# Side-chain changes in a minibinder for a Single Cache domain protein

The starting design is a 72-residue minibinder with four helices, modelled with its second helix lying against a Single Cache domain-containing protein from Pseudomonadota. All structures and binding effects here are inferred by computation, not observed in experiments.

Target sequence: MNLLRRLILIGACSAAMGAASAADPARGTKDEAKALAEAAAAHVNKVGSEQAFKDFADAKWHPKDMYVFAQSMDGVMIYHGANEKLVGKNFNDVKDSTGKEFNKEMIAAARKGAGWVDYQWVHPATKKIEDKTSYVVRINKPEGFVGVGIYR

Starting design: MSKKYSYDEVWEILKELKKKAKGEAREKYQILIMWLFEGQAKLAIEAIEEADDSIMSEEDLELLYEAFSSLE

The two are predicted to dock like this:
């Protein structure tokens, strides 16, 4: 490992692969994220969460760099459009790079019906920590919320 | 070298390493946690391969490399 990493570092002296920002995907806007989150909540309410979460795998629920996630009001992930391994994990104690417990703010916003929550997160295309905001919308069956995040 | 790590084991490893870390090392572990949450094991491995072993021990980097490789 150490020798391999030294050779990789020396071989990468051209620094050709340092700027992932040149390959940025199209980013969702706040209006698009809000519309998608509201559509996701309406879909859950219309067809139920079991069917809605199957439907969310469809490409129309993944426009640009956006995806849907859903949680119970206890902060347990019940659907995640980018990483199914998060389902069942409790997010209340998760912090962003500034130490912000952004998931508690999401729950608070959802209890008011809907709202925006700002935090910092790593962007897969740029590989940098960037400002992220999520619009969360309350759902009732199960009691919880859906959300859609965008990078600013 | 061929040990399989569960997602939960990788998350616990990273939380413990971050808890003991200071400064730049702590930030690097936070980024690895974010890659874990984004399902980006390959990006985590790239970050581990580029890591400066003066701020994270070779032993810890080898552990993390093995852990993320088993998630691919």

On binder helix 2, Met34, Trp35 and Phe37 cover a target surface that includes Phe91, Val94, Trp121, Val122 and Ile129, while Glu38 hydrogen-bonds to target Trp121. On the flanking helices, binder Asp8 and Glu46 form salt bridges with target Lys89 and Lys127, respectively. Every change below is to the binder, and each trial starts from the working design, the best so far.

## Trial 1: Asp8→Tyr and Gln30→Trp

Problem: What happens with aromatic residues at these sites in helices 1 and 2?

Solution: The pair is predicted to impair binding and is dropped. Asp8 pairs with target Lys89, and Gln30 hydrogen-bonds to the backbone of target Lys95. Losing these polar links may matter, but the variant cannot be placed reliably, and neither change is tested alone.

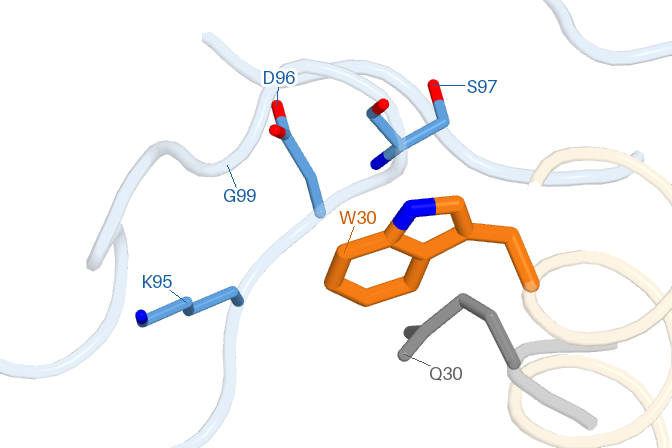
Gln30→Trp near target Lys95, Asp96 and Ser97, with the old side chain gray, the new one orange and target residues blue. These views use one predicted model apiece and draw its polar contacts as dashes; the text counts only contacts that most of the models share.

## Trial 2: Tyr7→Phe

Problem: What does removing this hydroxyl from helix 1 do?

Solution: It is predicted to improve binding, and Phe7 joins the working design. The ring keeps target Leu86 and trades Lys85 for Lys89, while binder Leu36 loses a backbone hydrogen bond to target Asn83. A less polar ring may better suit the leucine and the lysine's hydrocarbon stem.

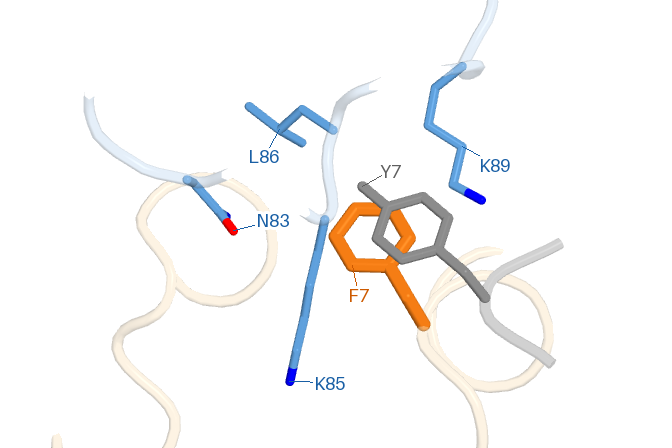
Tyr7→Phe beside target Lys85, Leu86 and Lys89.

## Trial 3: Leu43→Gln and Leu61→Asp

Problem: How do polar replacements for leucines in helices 3 and 4 fare?

Solution: Predicted binding stays about level, so neither is kept. Gln43 rests against target Lys127, as Leu43 does in the working design. Leu61 lies against target Arg5, whereas Asp61 only grazes it and Asn2, suggesting that this packing contributes little.

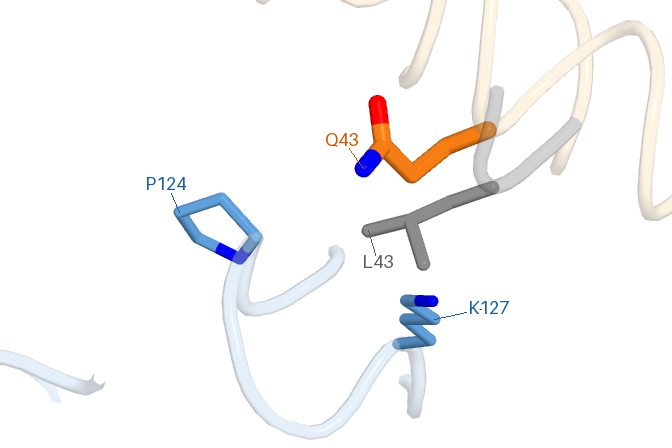
Leu43→Gln with target Pro124 and Lys127.

## Trial 4: Glu66→Asp

Problem: Does shortening this acid on helix 4 matter?

Solution: Binding is expected to remain similar, and Glu66 stays. Neither side chain holds a lasting contact with the target.

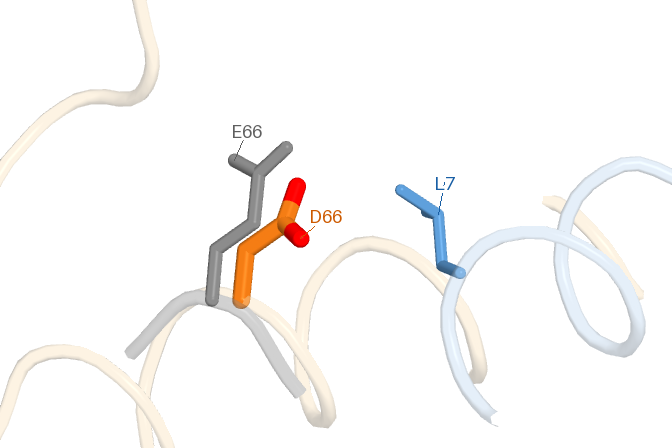
Glu66→Asp with target Leu7.

## Trial 5: Gly39→Leu and Leu71→Asp

Problem: What follows from a leucine in the loop after helix 2 and an acid on helix 4?

Solution: Together they are predicted to impair binding severely and are discarded. Gly39 and Leu71 only brush target Asn83 and Lys85, respectively, and the variant has no dependable pose. The loop may need glycine's flexibility, or helix 4 its leucine; the trial cannot separate these possibilities.

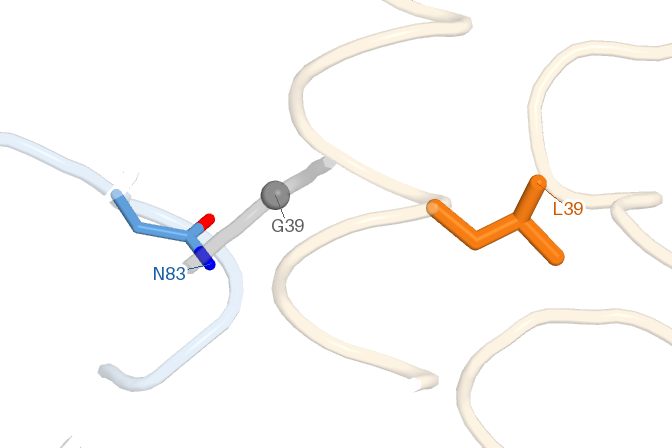
Gly39→Leu near target Asn83, with the variant laid onto the earlier design's pose.

## Trial 6: Ile48→Leu and Asp53→Tyr

Problem: What comes of an isomer swap in helix 3 and a ring in the following loop?

Solution: Computed binding hardly moves, and both are set aside. Position 48 has no steady target contact either way. Asp53 skims target Asn2, while Tyr53 settles against target Leu4 without evident benefit.

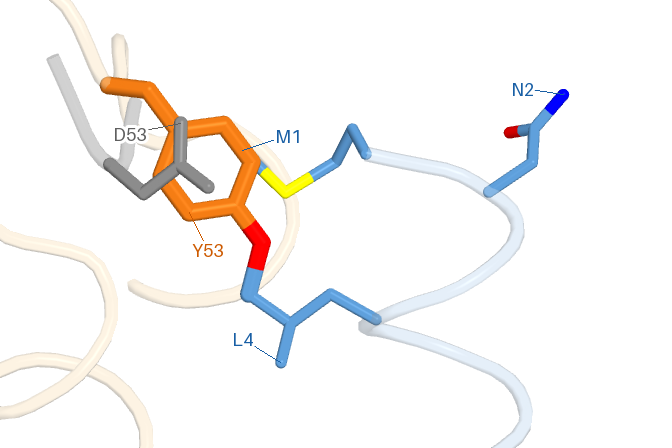
Asp53→Tyr near target Met1, Asn2 and Leu4.

## Trial 7: Asp53→Thr

Problem: How does a small, neutral residue do at that loop position?

Solution: It is predicted to leave binding much the same, so Asp53 remains. Threonine gives up the faint contact with target Asn2, which appears dispensable.

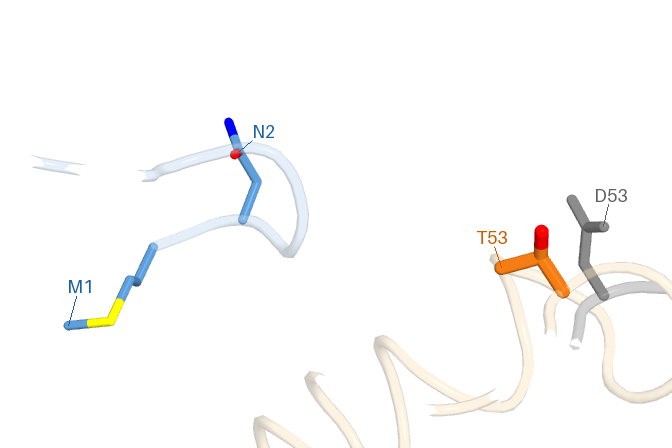
Asp53→Thr with target Met1 and Asn2.

## Trial 8: Phe7→Glu

Problem: What if an acid replaces this ring on helix 1?

Solution: The change is predicted to impair binding greatly, and Phe7 stays. The ring lies against target Leu86 and Lys89, whereas the variant finds no convincing placement. Glutamate could in principle pair with lysine, but probably cannot replace the nonpolar packing.

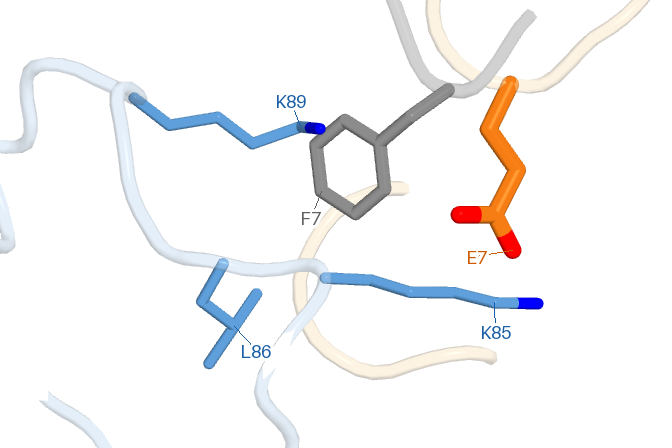
Phe7→Glu with target Lys85, Leu86 and Lys89.

## Trial 9: Lys42→Leu

Problem: What does trading a charge for a nonpolar group on helix 3 do?

Solution: No real shift in binding is predicted, and the change is left out. Lys42 just reaches target Met17, and leucine finds no consistent partner.

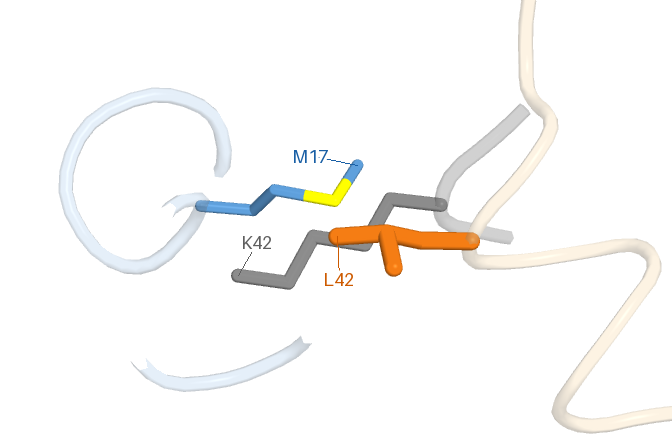
Lys42→Leu with target Met17.

## Trial 10: Phe7→Val

Problem: How does a smaller nonpolar residue compare at position 7?

Solution: Valine is predicted to impair binding and is not adopted. Contact with target Leu86 and Lys89 disappears, as does binder Phe37's backbone hydrogen bond to target Asn83. Binder Glu49 and Glu50 gain backbone hydrogen bonds to target Arg6, apparently without compensating. The position seems to need reach as well as nonpolar character.

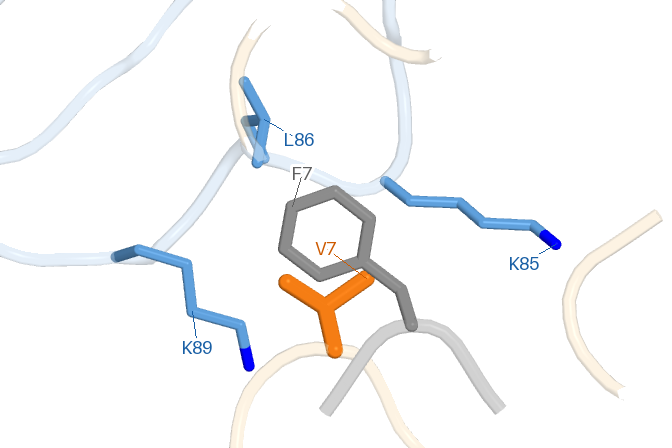
Phe7→Val with target Lys85, Leu86 and Lys89.

## Trial 11: Leu43→Ile

Problem: Does moving a side-chain branch on helix 3 matter?

Solution: Isoleucine is predicted to improve binding and enters the working design. Both isomers lean on target Lys127, and binder Met34 loses contact with target Asp96, so the contacts do not explain the gain.

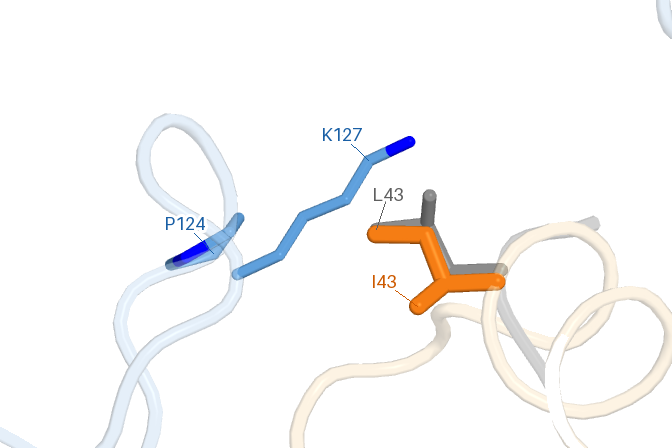
Leu43→Ile beside target Pro124 and Lys127.

## Trial 12: Glu66→Asp

Problem: With Ile43 in place, how does the shorter acid fare?

Solution: Predicted binding is again essentially unchanged, and Glu66 stays. Neither acid engages the target steadily, and binder Glu72 loses a backbone hydrogen bond to target Lys85 at no apparent cost.

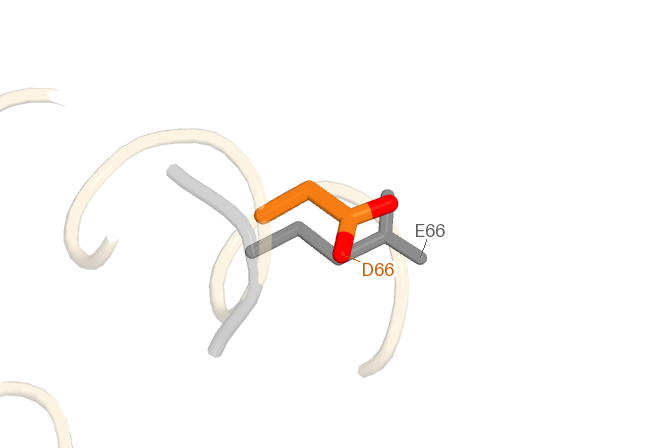
Glu66→Asp, with no target residue close enough to draw.

## Trial 13: Tyr65→Val

Problem: What happens when helix 4 loses this ring?

Solution: Modelled binding holds roughly steady, and the working design stands. Neither residue has a persistent target contact, though binder Met34 comes away from target Ile129.

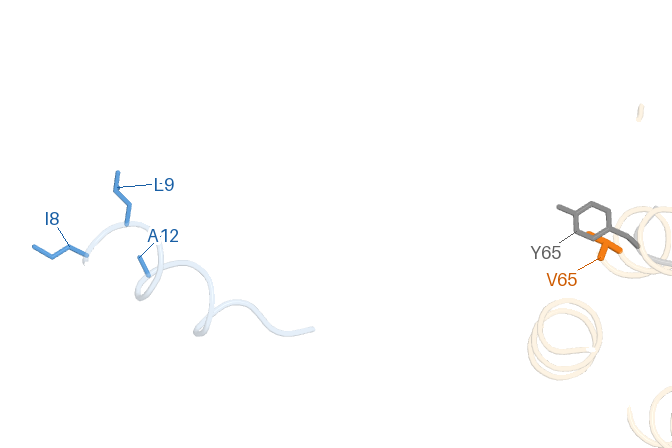
Tyr65→Val with target Ile8, Leu9 and Ala12.

## Trial 14: Trp11→Tyr and Ala47→Glu

Problem: What do a smaller aromatic on helix 1 and an added acid on helix 3 do together?

Solution: They are predicted to improve binding, and both are carried forward. Trp11 rests on target Lys89 and Val94, whereas Tyr11 lies against target Asp93 and hydrogen-bonds to it. Glu47, unlike alanine, brushes target Lys127.

The pose also shifts. Binder Lys15 gains a salt bridge with target Asp93, Gln30 hydrogen-bonds to the backbone of target Asp96, and Met34 regains contact with that aspartate. Binder Asp8 loses its salt bridge, and Phe37 its links to target Asn83 and Leu86. The new polar network plausibly outweighs these losses, but neither change can be credited alone.

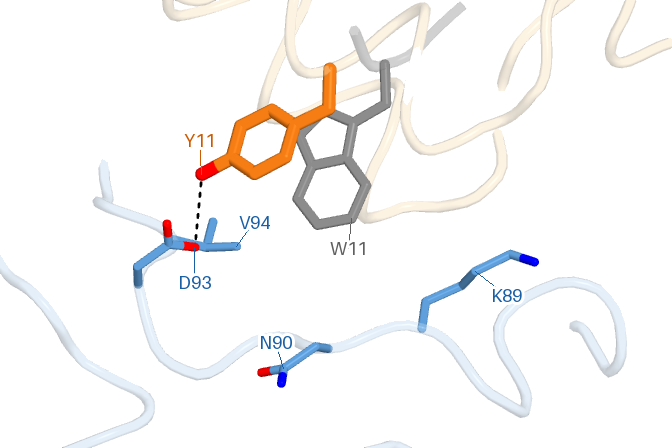
Trp11→Tyr near target Lys89, Asp93 and Val94.

## Trial 15: Trp35→Ile

Problem: How does a branched aliphatic residue compare with tryptophan on helix 2?

Solution: It is predicted to impair binding sharply, so Trp35 stays. Tryptophan spans target Val122, His123, Pro124 and Lys127, of which isoleucine reaches only Val122. Binder Glu38 gains a salt bridge with target Lys132, among other adjustments, but these seem unable to replace the broad ring.

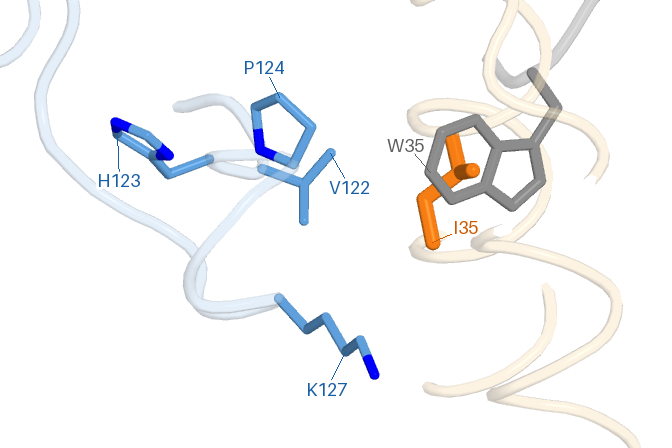
Trp35→Ile with target Val122, His123, Pro124 and Lys127.

## Trial 16: Trp35→Phe and Leu71→Tyr

Problem: What about a single ring at position 35, alongside tyrosine on helix 4?

Solution: This pair is predicted to impair binding heavily and is dropped. Phe35 keeps target Val122 and Lys127 but misses His123 and Pro124, while Tyr71 loses leucine's slight touch on target Lys85. Binder Gln30 also loses its bond to target Asp96. The smaller ring is a likely cause, though it is not isolated here.

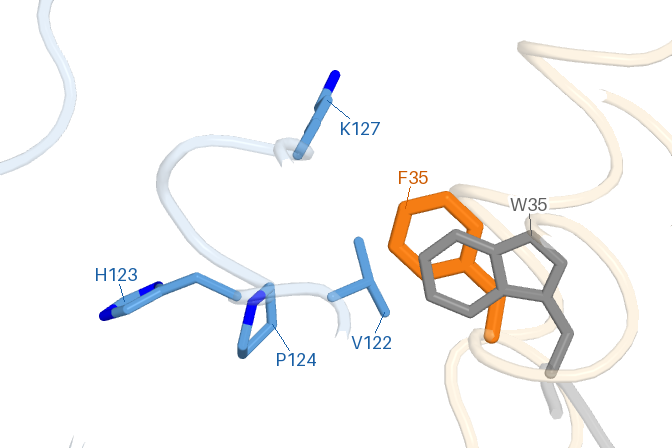
Trp35→Phe with target Val122, His123, Pro124 and Lys127.

## Trial 17: Trp35→Leu

Problem: How does leucine, which favors helices, do at position 35?

Solution: It too is predicted to impair binding greatly, and Trp35 remains. Leucine touches only target Val122, and binder Gln30 and Met34 let go of target Asp96. New salt bridges from binder Glu38 and Glu47 to target Lys132 and Lys127, respectively, apparently cannot offset the missing surface.

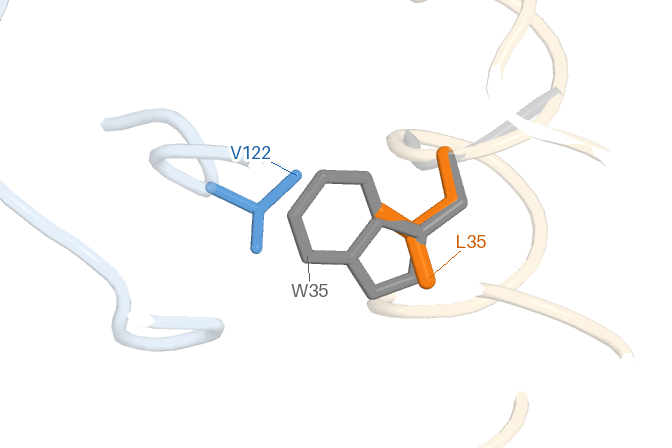
Trp35→Leu near target Val122, with the old binder laid onto the new pose.

## Trial 18: Glu38→Asp and Glu72→Arg

Problem: What results from a shorter acid on helix 2 and a charge reversal at the binder's C-terminus?

Solution: Predicted binding is about the same, and neither is kept. Asp38 preserves the hydrogen bond to target Trp121, which may explain the tolerance. Its packing moves from target Pro124 to Trp121, and it adds a backbone hydrogen bond to target Asn83. Either residue at position 72 only grazes target Lys85.

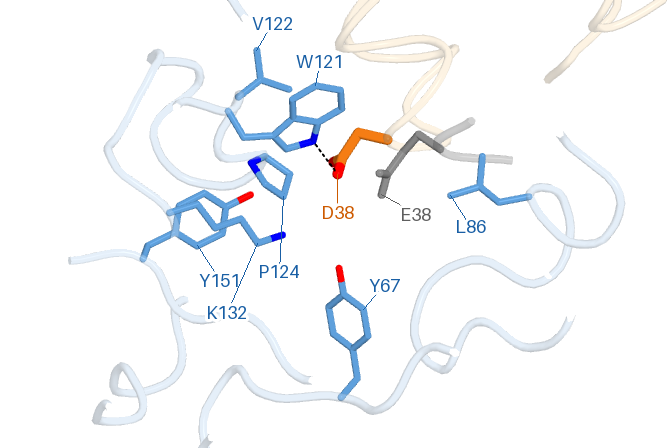
Glu38→Asp with target Trp121, Val122, Pro124 and Lys132.

## The best design: Tyr7→Phe, Trp11→Tyr, Leu43→Ile and Ala47→Glu

The design from trial 14 ranks highest. Its changes together are predicted to improve binding greatly over the start, and its interface is modelled with confidence.

Final design: MSKKYSFDEVYEILKELKKKAKGEAREKYQILIMWLFEGQAKIAIEEIEEADDSIMSEEDLELLYEAFSSLE

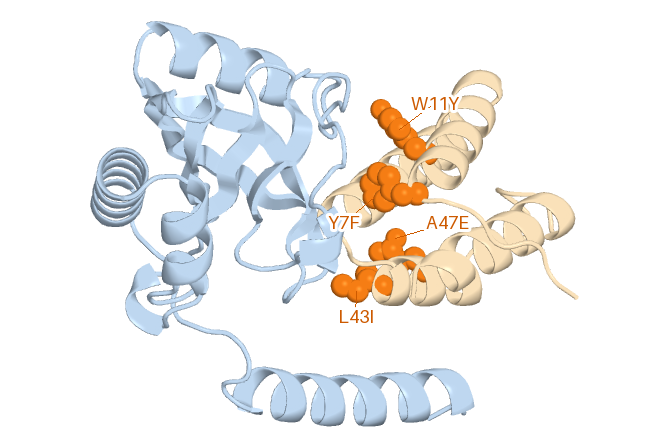
The whole final complex, with the target pale blue, the binder pale orange and side chains that differ from the start as orange spheres.

## What this target wants from a binder

The predictions favor a broad nonpolar face on helix 2, with Trp35 spanning target Val122, His123, Pro124 and Lys127. Binder Ile31, Met34 and Phe37 extend that face, though none is varied here. Beside them, either acid at position 38 can hydrogen-bond to target Trp121.

On the flanks, they favor Phe7 against target Leu86 and Lys89, and Ile43 against target Pro124 and Lys127. Binder Tyr11 and Glu47 are favored as a pair, in a pose where Tyr11 and Lys15 engage target Asp93 and binder Gln30 bonds to the nearby target backbone.

The changes tried at binder positions 42, 48, 53, 61, 65, 66 and 72 make little predicted difference. The predictions argue against shrinking Trp35, placing a small or acidic residue at position 7, combining Tyr8 with Trp30, or combining Leu39 with Asp71.